# Mutating a minibinder against a Methanobacterium PRC-barrel protein

The starting design is a helical minibinder of 80 residues, and the prediction cannot settle where it sits on its target, a PRC-barrel domain-containing protein from Methanobacterium. All structures and changes in binding described here are computed, and none is measured in the lab.

Target sequence: MKVSEFLGKKVLDKNALELGKVSEMDIEPKKGLMESVIISTGEIAIRKNDLVVTSKDIAEVGDYVLLSIDKQTILDRIQEPEEEEPSKKRINLKKSE

Starting binder: SNEEEKKLKKFIKEAVEGHRKNKKEIEEIAKKNPSARALKDQWLSLLDSLEKKVKKGDDKDDILGYIVKIMIKHEQVESQ

Each design is built on and compared with the parent sequence, the best one so far, and replaces it only by scoring above it. Residues belong to the binder unless marked as the target's.

## K69T

What happens when K69, on helix 3 of this unplaced binder, becomes threonine?

The mutation is predicted to boost binding greatly, and the design becomes the parent sequence. The binder now docks through helices 1 and 3, although T69 has no lasting contact with the target. The benefit probably comes from removing a long, charged side chain beside a nonpolar surface.

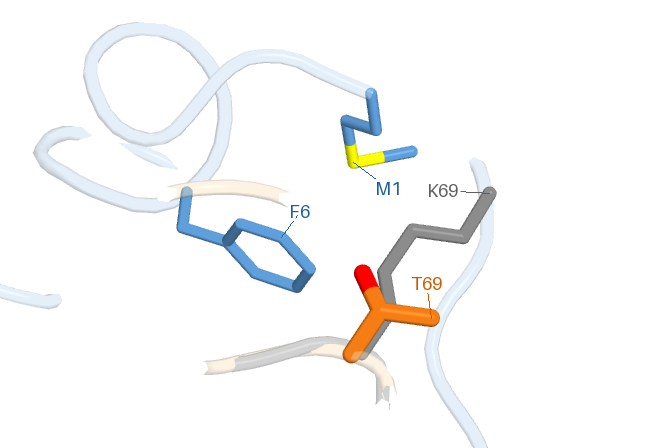
K69T is shown near target M1 and F6, with the old side chain gray, the new one orange and target residues blue. In every panel, a dashed line is a polar contact in that particular model; the text goes by what most predictions agree on, which may be fewer bonds.

## M71Q

M71 on helix 3 rests against target I27, G32, L33 and M34. How does glutamine fare there?

The modelled interface deteriorates sharply, and the binder can no longer be placed reliably. This parent seems to depend on methionine's nonpolar contact with that patch.

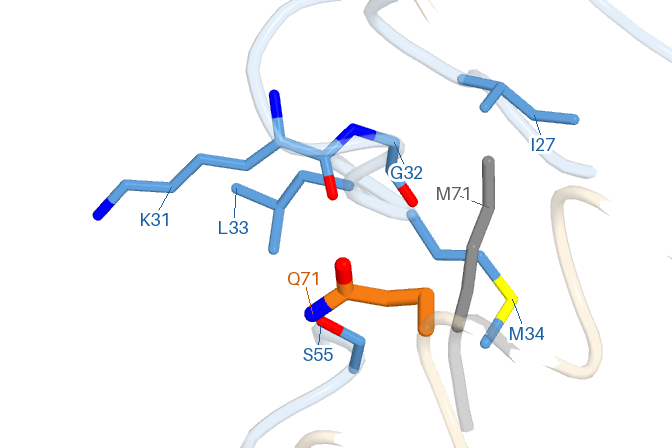
M71Q is shown with target I27, K31, G32, L33, M34 and S55.

## G18R + D59N

G18 on helix 1 grazes target P29, K30 and G32, while D59, in a loop, forms a salt bridge with target K2. What follows from changing both?

The design scores far below the parent, and its position is uncertain. Arginine may be repelled by nearby target lysines, and asparagine cannot keep the salt bridge. Either could be responsible.

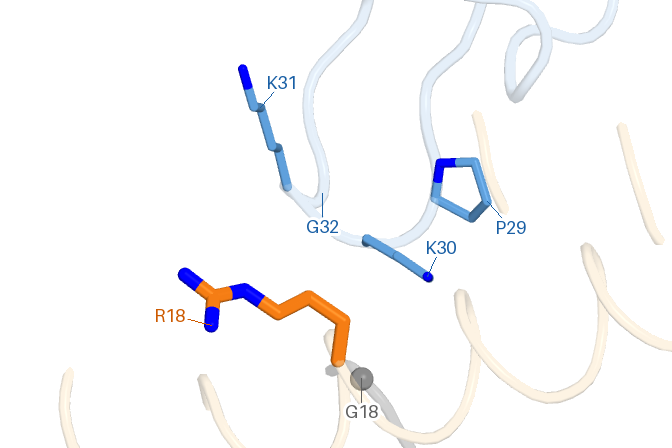
G18R is shown with target P29, K30, K31 and G32.

## A15L + I72R

A15 on helix 1 touches target P29, and I72 on helix 3 lies against target F6, M34 and V61. What do longer side chains do here?

This is a much poorer predicted binder, with no dependable docking. Arginine brings charge to a hydrophobic patch, a likely penalty, though leucine may also crowd the proline.

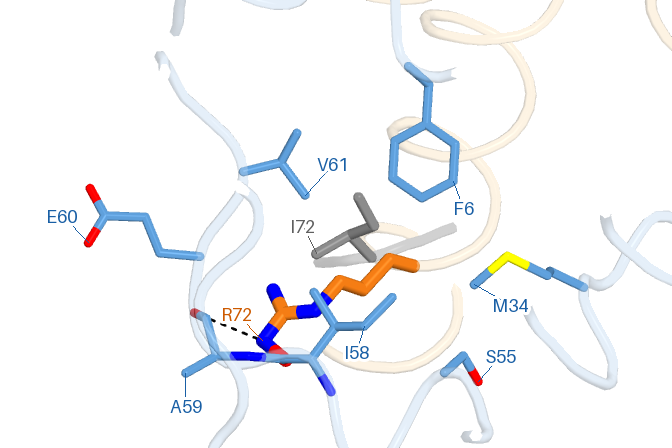
I72R is shown with target F6, M34, S55 and I58 through V61.

## F11Y + A15L + M71V + I72F

F11 on helix 1 contacts target I27 and P29, and A15 also meets that proline. M71 and I72 cover the patch around target M34. How does reshaping all four turn out?

The set is computed to be highly unfavorable, leaving the placement unresolved. The side chains remain largely hydrophobic, so poor shape fit is a plausible cause, but no mutation can be singled out.

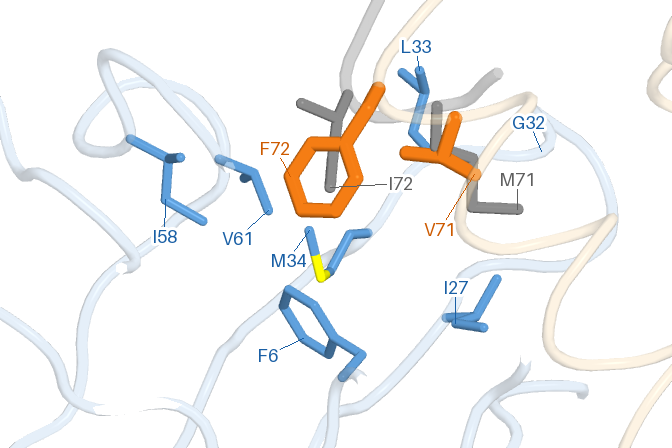
I72F and M71V are shown with target F6, I27, G32, L33, M34, I58 and V61.

## M71N + E75A

M71 sits beside target L33 and M34. A turn along helix 3, E75 hydrogen-bonds to target S55 and leans on target K56. What does shortening both do?

The pair is predicted to diminish binding. N71 only brushes target S55, while A75 stays against target S55 and K56 without the hydrogen bond. V68 picks up target I27, and E14 loses target K30. The shorter side chains probably give up too much contact.

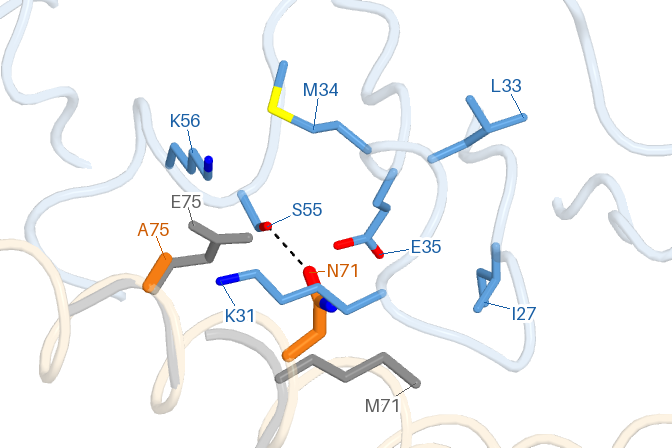
M71N and E75A are shown with target I27, K31, L33, M34, E35, S55 and K56.

## D61N + V68I + Q76L + E78D

On helix 3, D61 touches target K2 and hydrogen-bonds to target V3 and S4, and V68 nestles against target F6, M25 and M34. Q76 skims target A59 and E60, and E78 has no regular partner. What is the combined effect?

The design scores far below the parent and lacks a clear docking position. Aspartate suits the exposed backbone NH groups at the start of a target helix, so asparagine may be a weaker partner. Isoleucine could also overfill the space at 68.

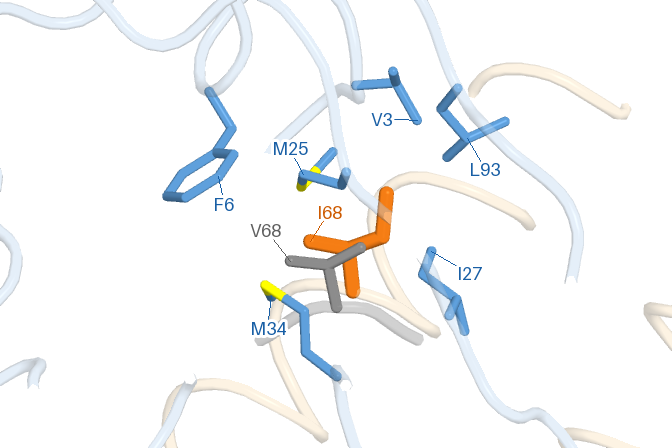
V68I is shown with target V3, F6, M25, I27, M34 and L93.

## F11Y + H19Y + R20K + T69L

F11 meets target I27 and P29, and H19, further along helix 1, meets target G32. R20 and T69 have no consistent target contacts. How does this combination compare?

It is a poorer predicted binder. Y11 moves to target K89 and I91, Y19 keeps target G32, and K20 stays free. L69 reaches target M1, and D62 gains target K2. Possibly outweighing this, E14 leaves target P29, N22 loses its hydrogen bond to the target K31 backbone, and D59 loses its salt bridge.

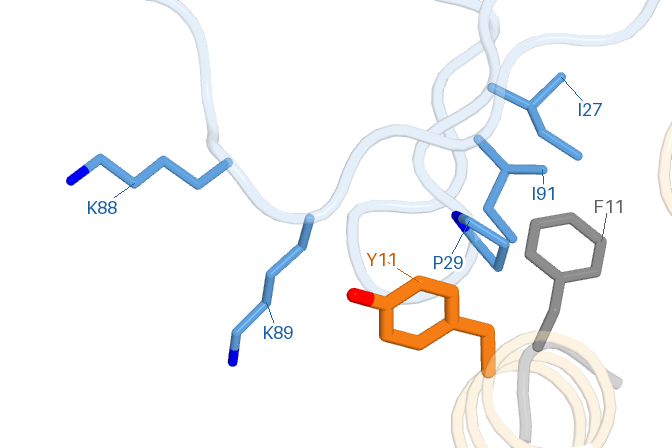
F11Y is shown with target I27, P29, K88, K89 and I91.

## F11Y + T69M

With F11 against target I27 and P29, and T69 still unengaged, what do tyrosine and methionine bring?

The modelled interface improves, and both mutations enter the parent sequence. Y11 switches to target I91, while M69 reaches target M1 and V61. E14 loses target P29, and E75 its hydrogen bond to target S55. Methionine's flexible, uncharged chain plausibly suits the surface at 69, but its effect is not separated from tyrosine's.

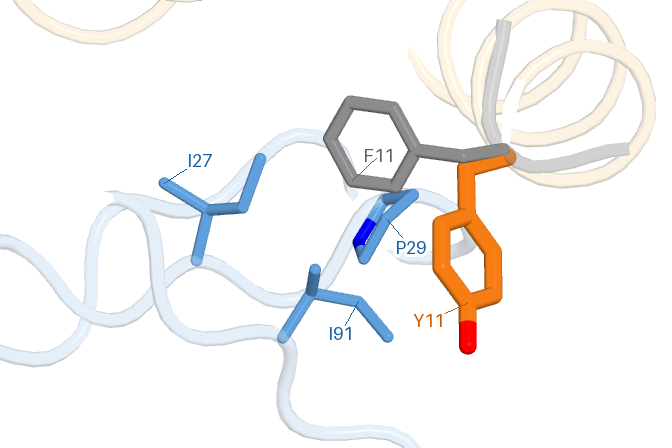
F11Y is shown with target I27, P29 and I91.

## Y11K + E75D

Y11 lies against target I91, and E75 against target S55 and K56. What comes of a lysine and a shorter acid?

Together they are predicted to diminish binding severely. K11 keeps target I91 and hydrogen-bonds to the backbone of target K88 and R90. D75 bonds to target S55 but no longer meets K56, and the N22 hydrogen bond and D59 salt bridge disappear. The new bonds apparently cannot make up for the lost ring and reach.

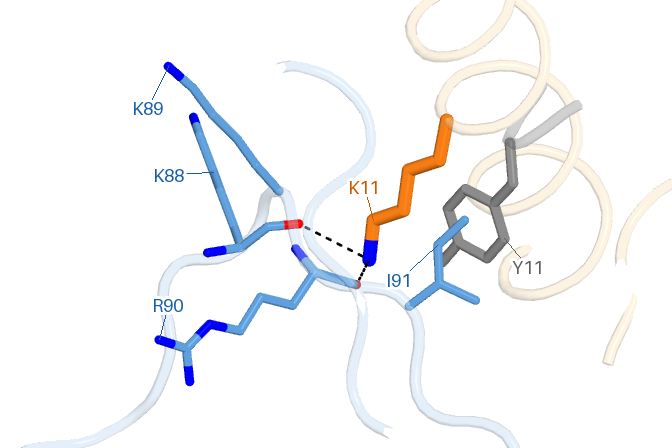
Y11K is shown with target K88, K89, R90 and I91.

## D62N + E75L

D62 on helix 3 lightly contacts target M1 and K2, and E75 rests on target S55 and K56. What if both acids become neutral?

The change is computed to be strongly unfavorable, and the docking becomes unreliable. Each mutation removes a negative charge near a target lysine, which may explain the loss.

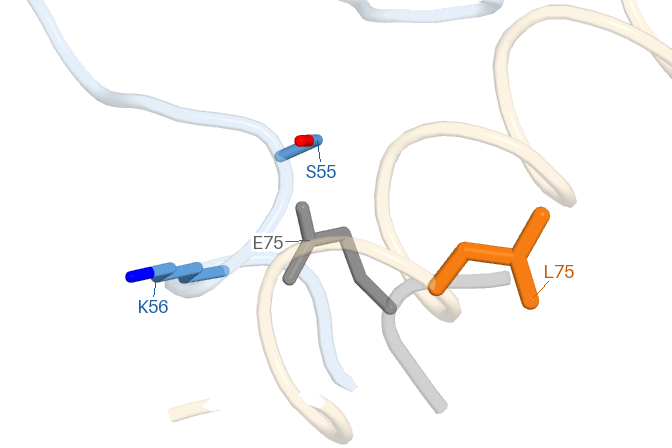
E75L is shown with target S55 and K56, with the variant laid onto the earlier design's pose.

## E75D + Q76F

E75 adjoins target S55 and K56, and Q76 now hydrogen-bonds to the backbone of target A59. How do aspartate and phenylalanine perform?

The modelled interface deteriorates markedly. D75 bonds to target S55 but again misses K56. F76 lies against target I58 and A59, with no side-chain group to form the backbone bond, and Y11 gains target P29. Both designs containing D75 fare badly, suggesting that it is too short, though neither tests it alone.

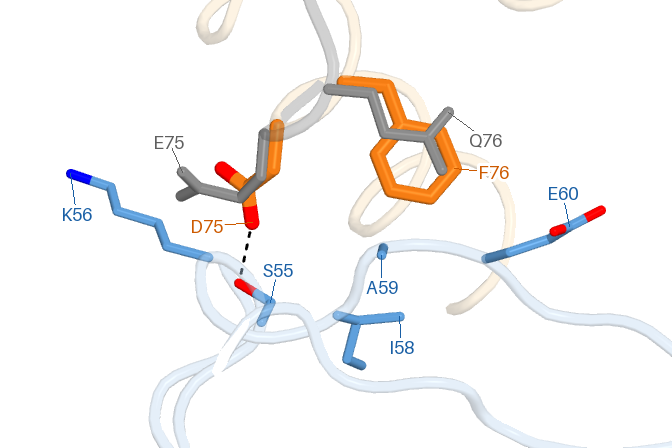
E75D and Q76F are shown with target S55, K56, I58, A59 and E60.

## E4R + Y11F + E14N + G18L

Along helix 1, E4 has no stable partner, Y11 touches target I91, E14 touches target K30, and G18 grazes target P29, K30 and G32. What does remodelling this face do?

The result is a better predicted binder in a shifted pose, and it becomes the parent sequence. R4 forms a salt bridge with target E97 and a hydrogen bond to the target N92 backbone. F11 covers target I27, P29, G32 and L33, N14 bonds to the backbone of target P29 and K30, and L18 meets target L33.

K7 gains target K88 and I91, and K10 gains target P29, while A15, H19 and N22 lose earlier contacts. Nonpolar packing flanked by hydrogen bonds probably suits this region, with the credit belonging to the set.

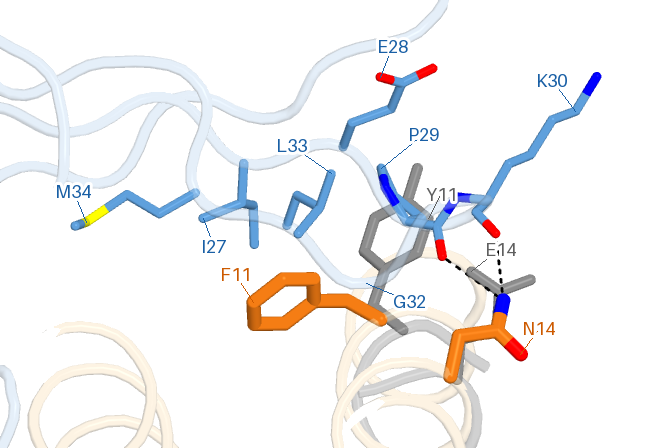
Y11F and E14N are shown with target I27 through K30 and G32 through M34, with the old binder laid onto the new pose.

## L64A

L64 on helix 3 presses against target V3. What happens when it is trimmed to alanine?

This design scores far below the parent. A64 hardly reaches target V3, and D61 loses contact with target K2 and S4 along with a hydrogen bond to the target V3 backbone. D62 gains target K2 and V68 gains target M34. Leucine likely both covers the valine and holds D61 in position.

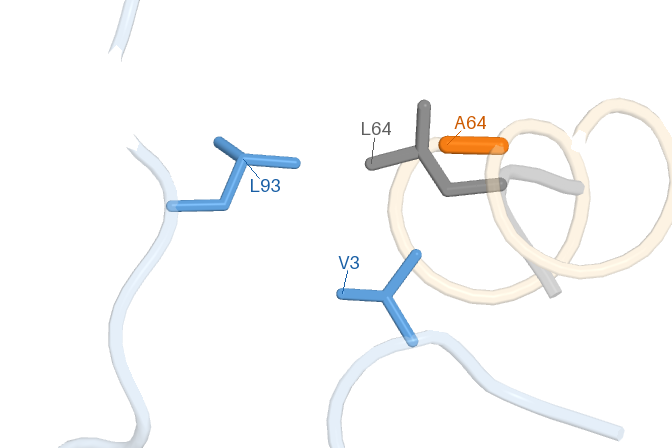
L64A is shown with target V3 and L93.

## K10E + M71Q

K10 on helix 1 touches target P29 and K30, and M71 now contacts target L33 and M34. What does glutamine do in this setting, paired with a charge reversal?

The pair is predicted to boost binding and joins the parent sequence. E10 keeps target P29. Q71 retains methionine's contacts and hydrogen-bonds to target S55 and the target M34 backbone. V68 also meets target M34, and E75 bonds to target S55.

M71Q alone was very unfavorable in an earlier parent. The shifted pose, with F11 covering target I27 and G32, may now let glutamine find polar partners. K10E could also help by removing repulsion with target K30.

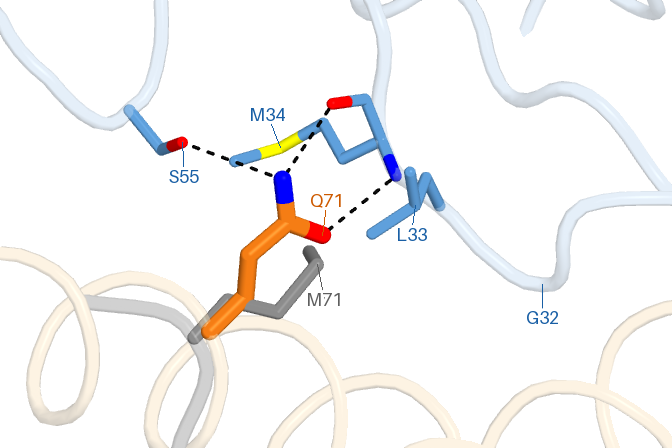
M71Q is shown with target G32, L33, M34 and S55.

## L8V + I72A + K73V + E75Q

L8 on helix 1 contacts target I91, I72 contacts target I58, and K73 brushes target E60. E75 has a hydrogen bond to target S55 and a salt bridge with target K56. How do these four mutations fare?

Predicted binding is essentially unchanged, so the parent sequence stays. V8 and V73 are out of steady contact, A72 touches target V61, and Q75 bonds to the backbone of target S55 and I58. V68 gains target M1, Q71 loses packing with target S55, and Q76 trades its bond to target A59 for contact with target E60. Gains and losses may cancel, with glutamine preserving glutamate's length and polarity.

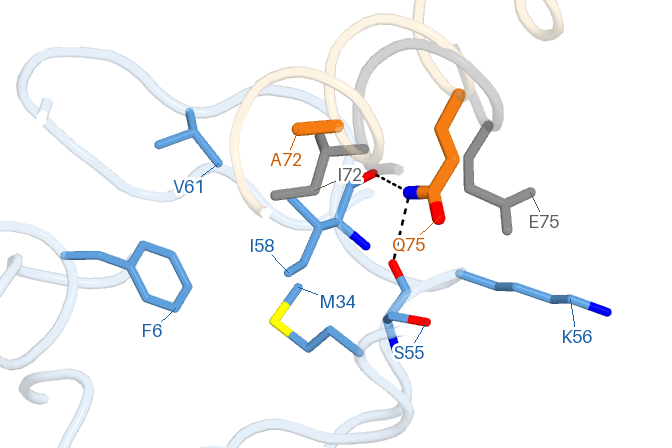
E75Q and I72A are shown with target F6, M34, S55, K56, I58 and V61.

## R4E + K7E + E10K + E75P

R4 engages target N92 and E97, K7 touches target P29 and I91, E10 touches target P29, and E75 holds target S55 and K56. What do three charge reversals and a proline do?

They are computed to be very unfavorable and are not kept. E4 merely skims target I91, E7 retains only that residue, K10 meets target P29 and K30, and P75 disengages. L8 loses target I91 and Q76 its bond to target A59, although I72 gains target F6 and K73 pairs with target E60. Lost salt bridges at 4 and 75 and proline's disruption of helix 3 are plausible causes.

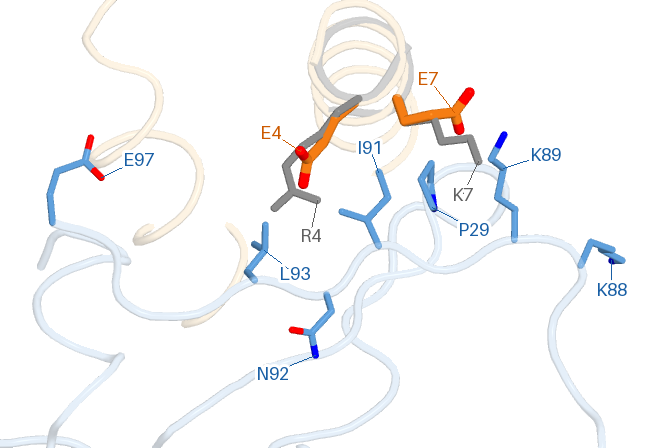
K7E and R4E are shown with target P29, K88, K89, I91, N92, L93 and E97.

## The best design overall

The design from K10E + M71Q scores far above the start and has a confidently modelled interface. In all, it carries E4R + K10E + E14N + G18L + K69M + M71Q.

Final binder: SNEREKKLKEFIKNAVELHRKNKKEIEEIAKKNPSARALKDQWLSLLDSLEKKVKKGDDKDDILGYIVMIQIKHEQVESQ

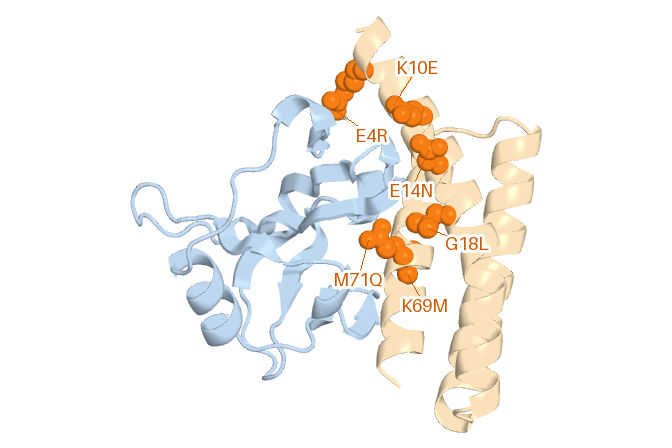
The final complex is shown with the target pale blue, the binder pale orange and side chains that differ from the start as orange spheres.

## What the predictions favor

On helix 3, the predictions favor a hydrophobic center: L64 against target V3, V68 against target F6, M25 and M34, M69 against target M1 and V61, and I72 against target I58. Polar residues flank it. D61 bonds to target V3 and S4, while Q71, E75 and Q76 reach target M34, S55, K56, A59 and E60. Position 75 appears to need a long polar side chain, and glutamine at 71 is favored only in the later setting.

On helix 1, they favor an aromatic ring at 11 and leucine at 18, over the target surface from I27 to L33. N14 supplies backbone hydrogen bonds, R4 pairs with target E97, and E10 sits by target P29.

The clearest things to avoid are lysine at 69 and alanine at 64, each isolated by a single mutation. Evidence from combined mutations also argues against arginine or phenylalanine at 72, leucine at 15, lysine at 11, and alanine, aspartate, leucine or proline at 75.